# Fitting a minibinder to a response regulator receiver domain

The binder covered one helix of the target and a neighboring stretch of loop. That helix had acidic residues at one end, hydrophobic side chains in the middle and an arginine farther along. The target was a response regulator receiver domain-containing protein from Chitinophagaceae, and the binder was a 67-residue miniprotein.

Target sequence: MEKILIIDDDQDQLFLLQTILKRNGLLVCTAQSEQEIYATIAREHPKLILMDVLLSGADGRIICRRLKASSYRSIPVIIFSGHPGAQKNYAEFGADDFLPKPFREKTLLKKLSRFVQVDKGEVAG

Starting binder: SKDSEIVNFLQNLAKKFIIQDVLALVRIYRRQARKYSDEDEILKAFLKEFQEKYGVTEEELEKFLNQ

All structures and binding outcomes here were computed, not measured.

At the start, the binder's first helix lay against the target's Thr19, Ile20 and Arg23. A connecting loop followed target residues Lys101 to Glu105, and the second helix covered the target's Asp12, Phe15 and Leu16. Each trial made substitutions in the working design, the best binder so far, and was compared with it.

## The loop and its flanking helices

The first trial, I18E + R27K, was predicted to be deleterious. Binder Glu18 kept isoleucine's contacts with the target's Pro102 and Arg104 and added Phe103. Binder Lys27 preserved the salt bridges to target Asp10 and Asp12 but lost arginine's packing against Asp12. That loss, or a charge placed near nonpolar side chains, may have been the cost.

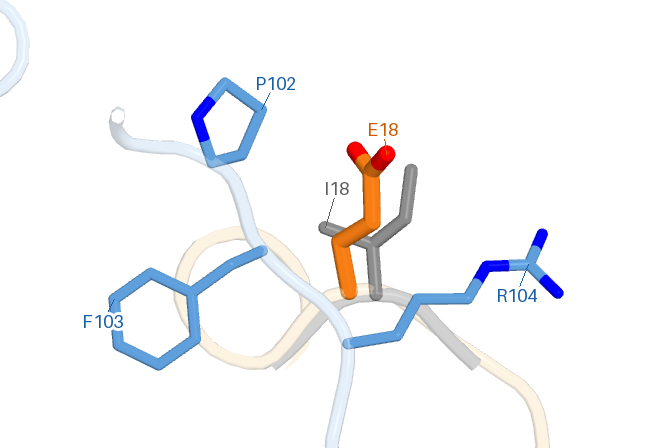
I18E beside target Pro102, Phe103 and Arg104, with the old side chain gray, the new one orange and target residues blue. Dashes in these pictures mark polar contacts in a single prediction; the text counts only contacts that most of the models share.

With Q11E + I18F, predicted binding was improved. Binder Gln11 had rested on target Thr19, whereas glutamate also reached Ile20 and formed a salt bridge with Arg23, despite sitting near the like-charged Glu105. Binder Phe18 added packing on target Phe103, and binder Ala14 gained a backbone hydrogen bond to target Glu105. Either substitution could have helped, and both entered the working design.

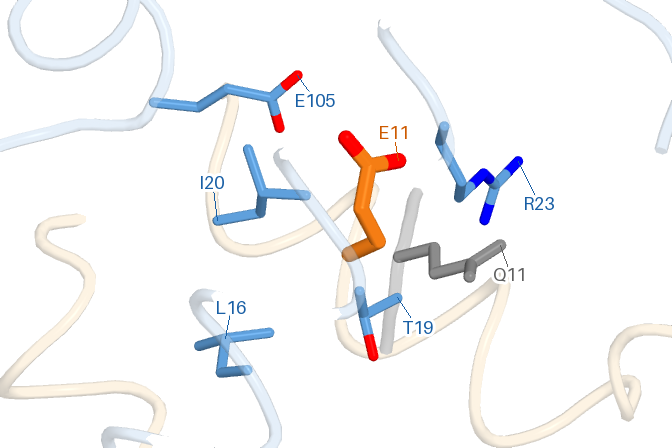
Q11E among target Leu16, Thr19, Ile20, Arg23 and Glu105.

V7W + E11M + Q20Y was expected to reduce affinity. The pose shifted, and binder Trp7 left valine's place on target Phe15 for Leu16, Thr19, Ile20 and Arg23. Binder Met11 made no lasting contact, while Tyr20 lost glutamine's hydrogen bonds to target Gln13 and the Phe103 backbone. The new packing apparently did not repay the lost polar interactions.

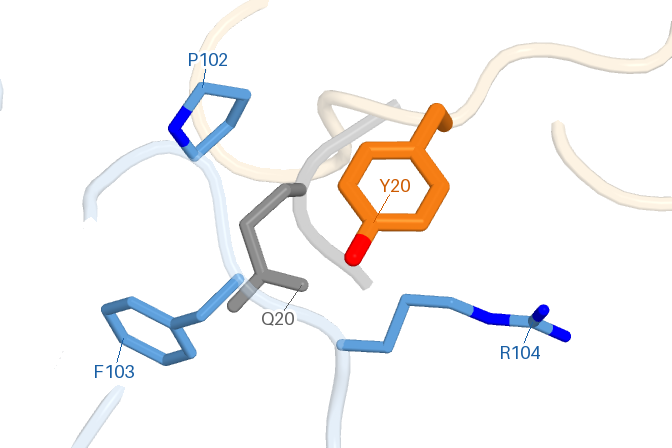
Q20Y near target Pro102, Phe103 and Arg104, with the old binder superimposed on the new pose.

Predicted binding was weaker with V26W. In the second helix, binder Val26 had fitted against the target's Asp12, Phe15 and Leu16. Tryptophan hydrogen-bonded to Asp12 but no longer touched Leu16, and binder Ala14 lost its backbone hydrogen bond. The large ring probably suited this hydrophobic patch less well than compact valine.

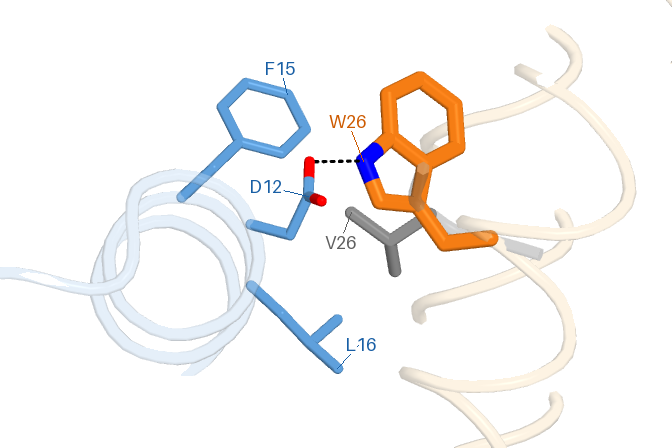
V26W against target Asp12, Phe15 and Leu16.

## Along the first helix

D3W + A14H was predicted to be strongly deleterious. Binder Asp3 had only grazed target Arg23, while Ala14 lay close enough to bond with the Glu105 backbone. The variant could not be placed reliably on the target. Crowding by histidine was plausible, but could not be separated from the effect of tryptophan.

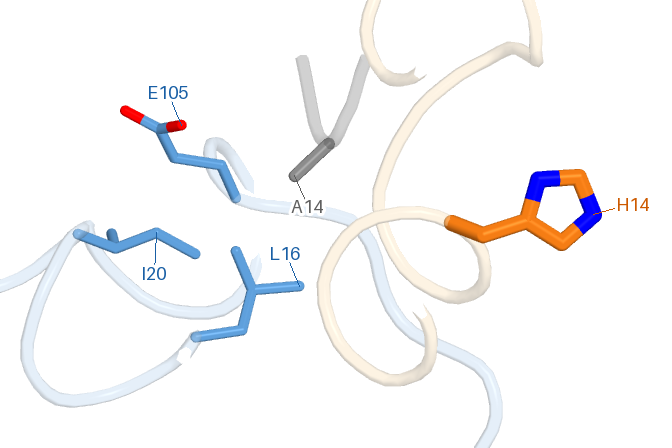
A14H near target Leu16, Ile20 and Glu105, with the variant superimposed on the earlier pose.

F17E sharply reduced predicted binding. Both side chains merely brushed target Arg104, so direct contacts did not explain the result. Elsewhere, binder Val7 lost target Phe15 and binder Asn8 lost its hydrogen bond to target Arg23. Phenylalanine may have supported the binder's own fold, positioning the helix indirectly.

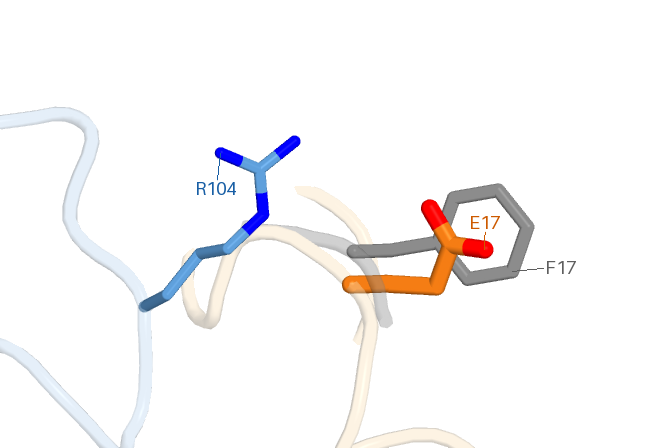
F17E beside target Arg104.

Predicted binding was also much weaker with V7F. The new ring packed on target Phe15, as valine had, but farther along the binder, Glu11 lost target Ile20 and Ala14 lost its backbone hydrogen bond. The extra bulk may have nudged the helix out of position without reaching any new partner.

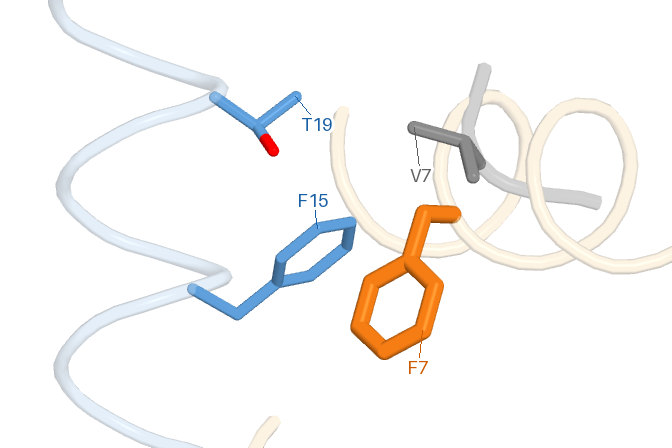
V7F with target Phe15 and Thr19.

L10V was expected to lower affinity. Binder Leu10 had hardly reached target Leu16, whereas valine packed on both Leu16 and Thr19. However, binder Val7 lost target Phe15 and binder Glu11 lost target Ile20. A local gain seemed to come at the neighbors' expense, and valine is also a poorer helix former than leucine.

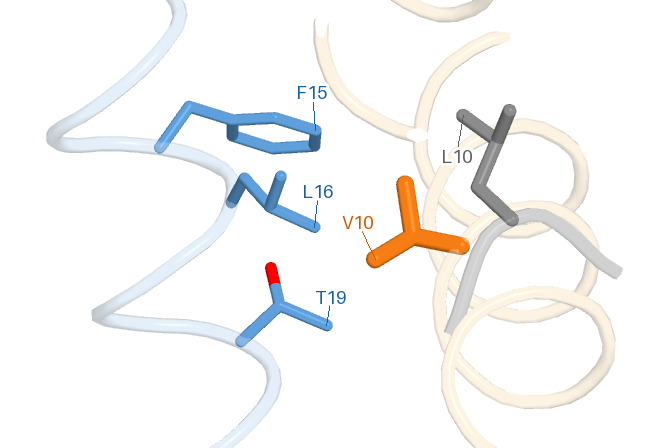
L10V near target Phe15, Leu16 and Thr19.

For V7L + I19V, predicted binding was reduced. Binder Leu7 stayed on target Phe15. In the loop, binder Val19 retained isoleucine's packing on the target's Leu16, Ile20, Phe103 and Arg104, along with its backbone hydrogen bond to Phe103. These contacts offered little explanation, although binder Asn8 lost its hydrogen bond to target Arg23.

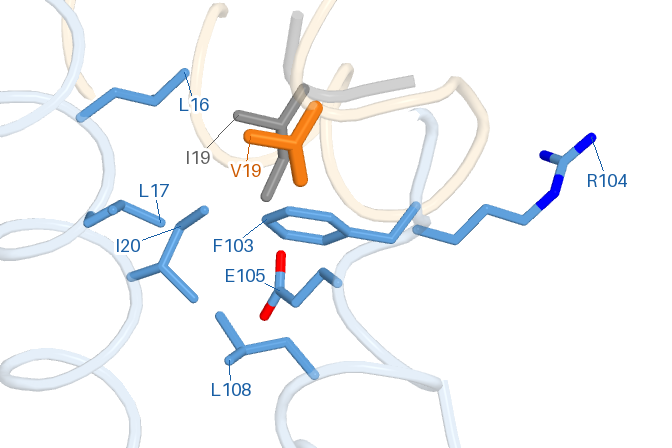
I19V among target Leu16, Leu17, Ile20, Phe103, Arg104, Glu105 and Leu108.

E11K + V26R was expected to reduce affinity greatly, and no dependable pose emerged. Lysine replaced the binder's salt-bridge partner for target Arg23 with a like charge. Arginine put a long, charged side chain where valine had met target Phe15 and Leu16. Either mismatch might have sufficed.

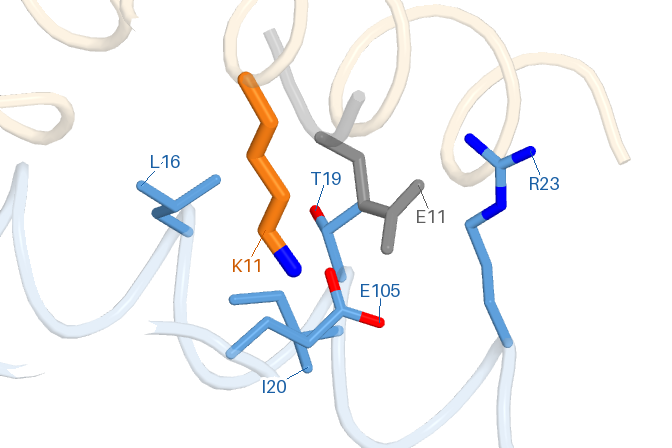
E11K near target Leu16, Thr19, Ile20, Arg23 and Glu105, with the variant overlaid on the earlier pose.

E11H was predicted to be beneficial. Binder Glu11 had attracted target Arg23 while lying near the negative Glu105. Histidine, which can both donate and accept hydrogen bonds, bonded to both, and binder Ala14 gained packing on target Leu16. A largely neutral polar group probably suited these oppositely charged neighbors better. His11 joined the working design.

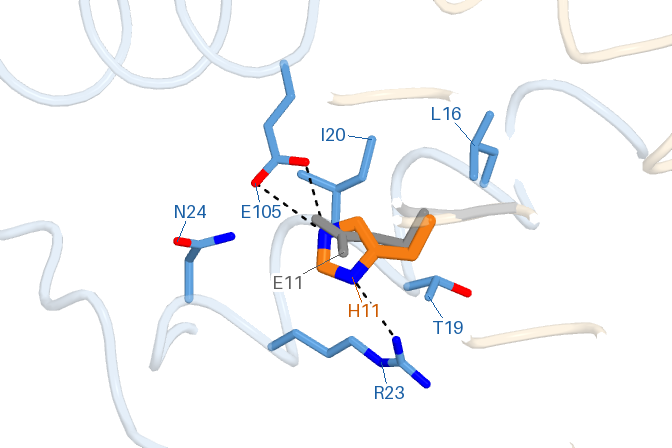
E11H among target Leu16, Thr19, Ile20, Arg23, Asn24 and Glu105.

## The second helix and the acidic patch

V22G + L23Y made predicted binding far weaker. Binder Val22 had packed on target Leu16, and binder Leu23 on target Asp12, Gln13 and Leu16. The variant's placement was too uncertain to read contacts. Glycine could have removed packing and loosened the helix, while tyrosine may have been too bulky.

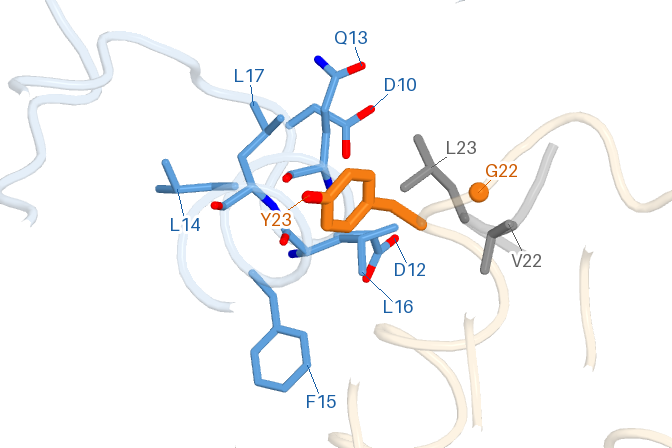
L23Y and V22G near target Asp10, Asp12, Gln13, Phe15 and Leu16, with the variant overlaid on the earlier pose.

A large drop in predicted binding followed L23V + R30Y, again without a reliable pose. Valine shortened the binder side chain that had reached target Leu16. Tyrosine replaced binder Arg30, which had packed on target Gln11 and Phe15 and formed a salt bridge with Asp12. Lost reach and lost charge were both possible causes.

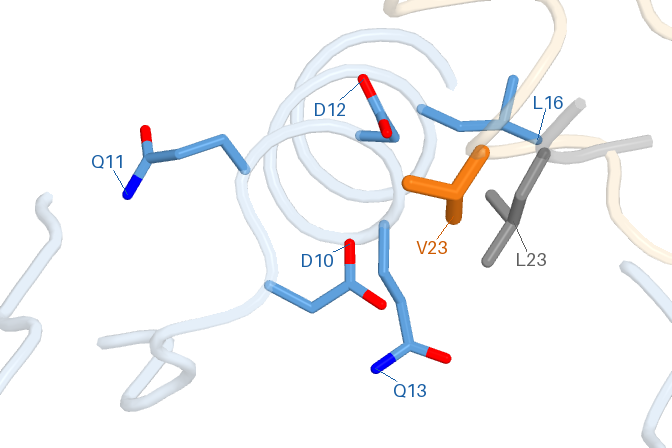
L23V near target Asp10, Gln11, Asp12, Gln13 and Leu16, with the variant set on the earlier pose.

S1A + F17Y + R27L was predicted to be highly deleterious, leaving the binder's position unresolved. Binder Ser1 and Phe17 had scarcely touched the target, but Arg27 had formed a salt bridge with target Asp12 that leucine could not make. This was the most evident loss, though the other substitutions may have contributed.

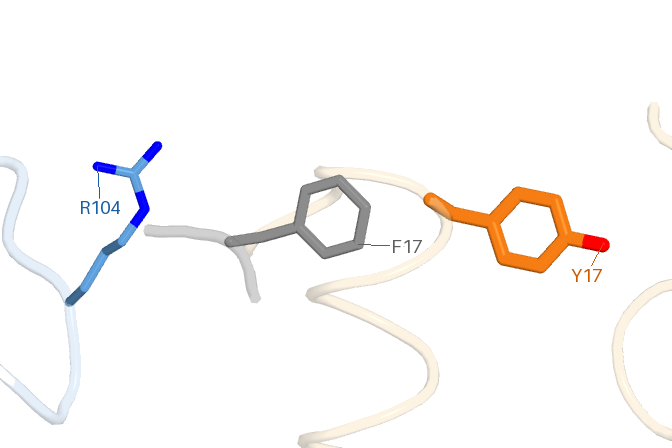
F17Y beside target Arg104, with the variant set on the earlier pose.

## Around target Glu105 and Pro102

With A14I, predicted binding was greatly reduced. Binder Ala14 had touched target Leu16, and isoleucine added Ile20 and Glu105. Yet both the backbone hydrogen bond at this position and binder His11's hydrogen bond to target Glu105 disappeared. The branched side chain probably held the helix too far away for those bonds.

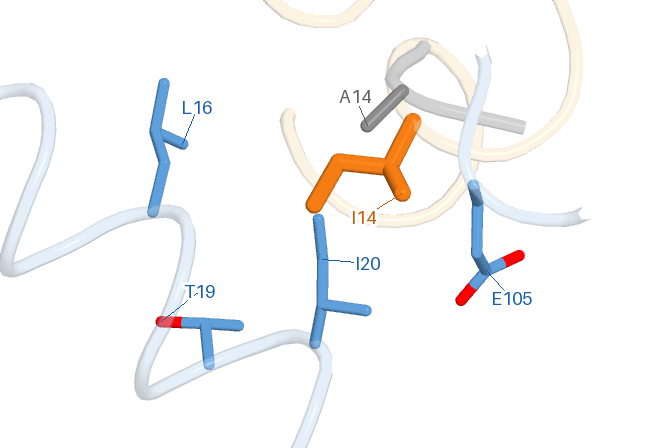
A14I among target Leu16, Thr19, Ile20 and Glu105.

H11Q + F18G + Q20E was expected to enhance affinity greatly. The pose shifted, with binder Gln11 keeping the hydrogen bonds to target Arg23 and Glu105. The binder's loop gave up much of its contact: Gly18 had no stable partner, Glu20 kept only target Pro102, and Ile19 left target Leu16 and Ile20. Meanwhile, binder Asp3 reached target Phe15, and binder Ser4 hydrogen-bonded to target Arg23. A more flexible loop may have let the first helix settle differently, but no substitution was tested alone. All three passed into the working design.

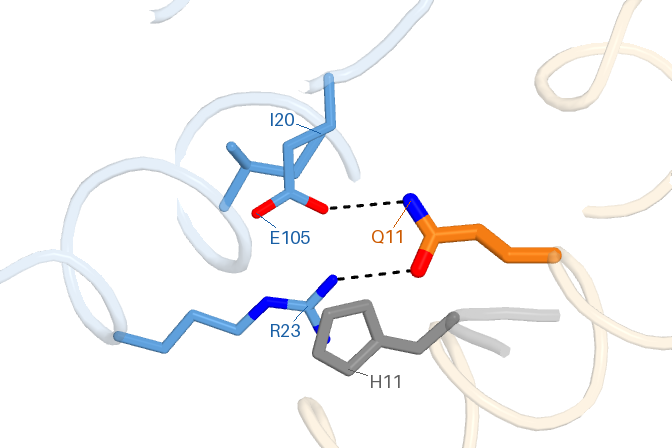
H11Q with target Ile20, Arg23 and Glu105, with the old binder superimposed on the new pose.

## Opposite target Asp10 and Asp12

Predicted binding fell steeply with N8Q + R27D. Binder position 8 remained at the fringe of target Arg23. Binder Arg27 had formed salt bridges with target Asp10 and Asp12, whereas aspartate lost them and placed a like charge beside Asp12. The charge reversal was the likelier cause.

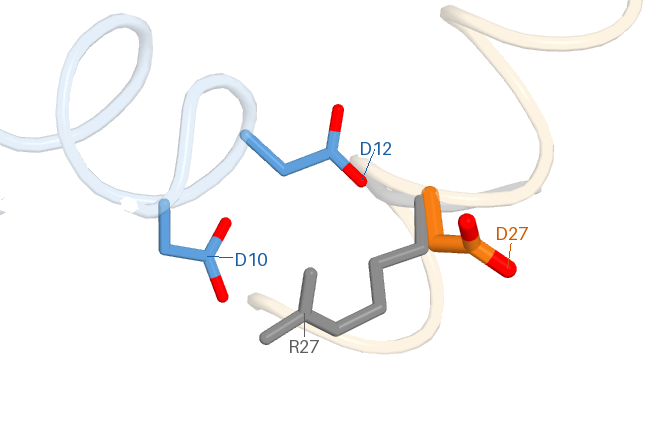
R27D facing target Asp10 and Asp12.

R30Q was predicted to be severely deleterious, and yielded no trustworthy pose. Binder Arg30 had packed on target Phe15 and Asp12 and formed a salt bridge with the latter. Glutamine is polar but shorter and uncharged, which suggested that arginine's charge, reach or both mattered here.

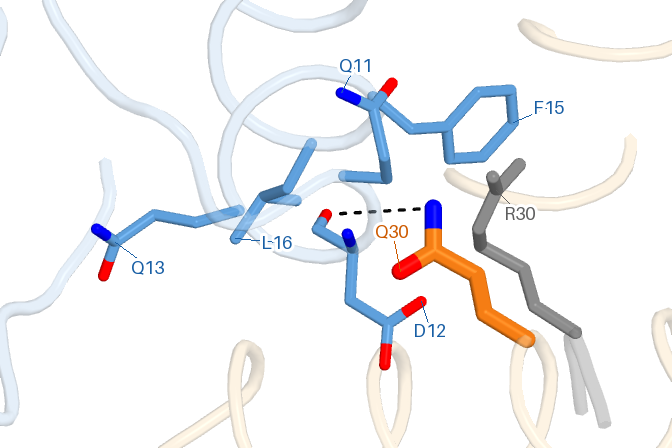
R30Q near target Gln11, Asp12, Gln13, Phe15 and Leu16.

## What the target asks of a binder

The best design came from H11Q + F18G + Q20E, with a confidently modelled interface and much stronger predicted binding than the start. Because position 11 had returned to glutamine, its net substitutions were only I18G + Q20E.

Final binder: SKDSEIVNFLQNLAKKFGIEDVLALVRIYRRQARKYSDEDEILKAFLKEFQEKYGVTEEELEKFLNQ

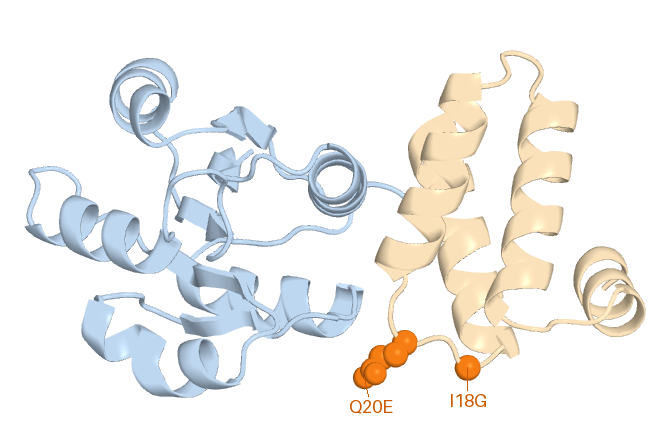
The final complex, with the target pale blue, the binder pale orange and side chains differing from the start as orange spheres.

The predictions favored positive charge opposite the target's acidic patch. Binder Arg27 paired with target Asp10 and Asp12, while binder Arg30 and Arg34 also engaged Asp12. Over target Phe15 and Leu16, they favored modest aliphatic side chains, supplied by binder Val7, Leu23 and Val26.

Between target Arg23 and Glu105, the preferred residue at binder position 11 was a neutral hydrogen-bond donor and acceptor, histidine or glutamine, with binder Ser4 also engaging Arg23 in the final pose. The loop needed little contact in that pose, where Gly18 accompanied the packing of binder Glu20 and Asp21 on target Pro102.

The predictions argued against added bulk at binder positions 7, 14 and 26, against removing the charge at 27 or 30, and against replacing Leu10 with valine or Phe17 with glutamate. Extra packing at one position was a poor guide when it cost hydrogen bonds or contacts nearby.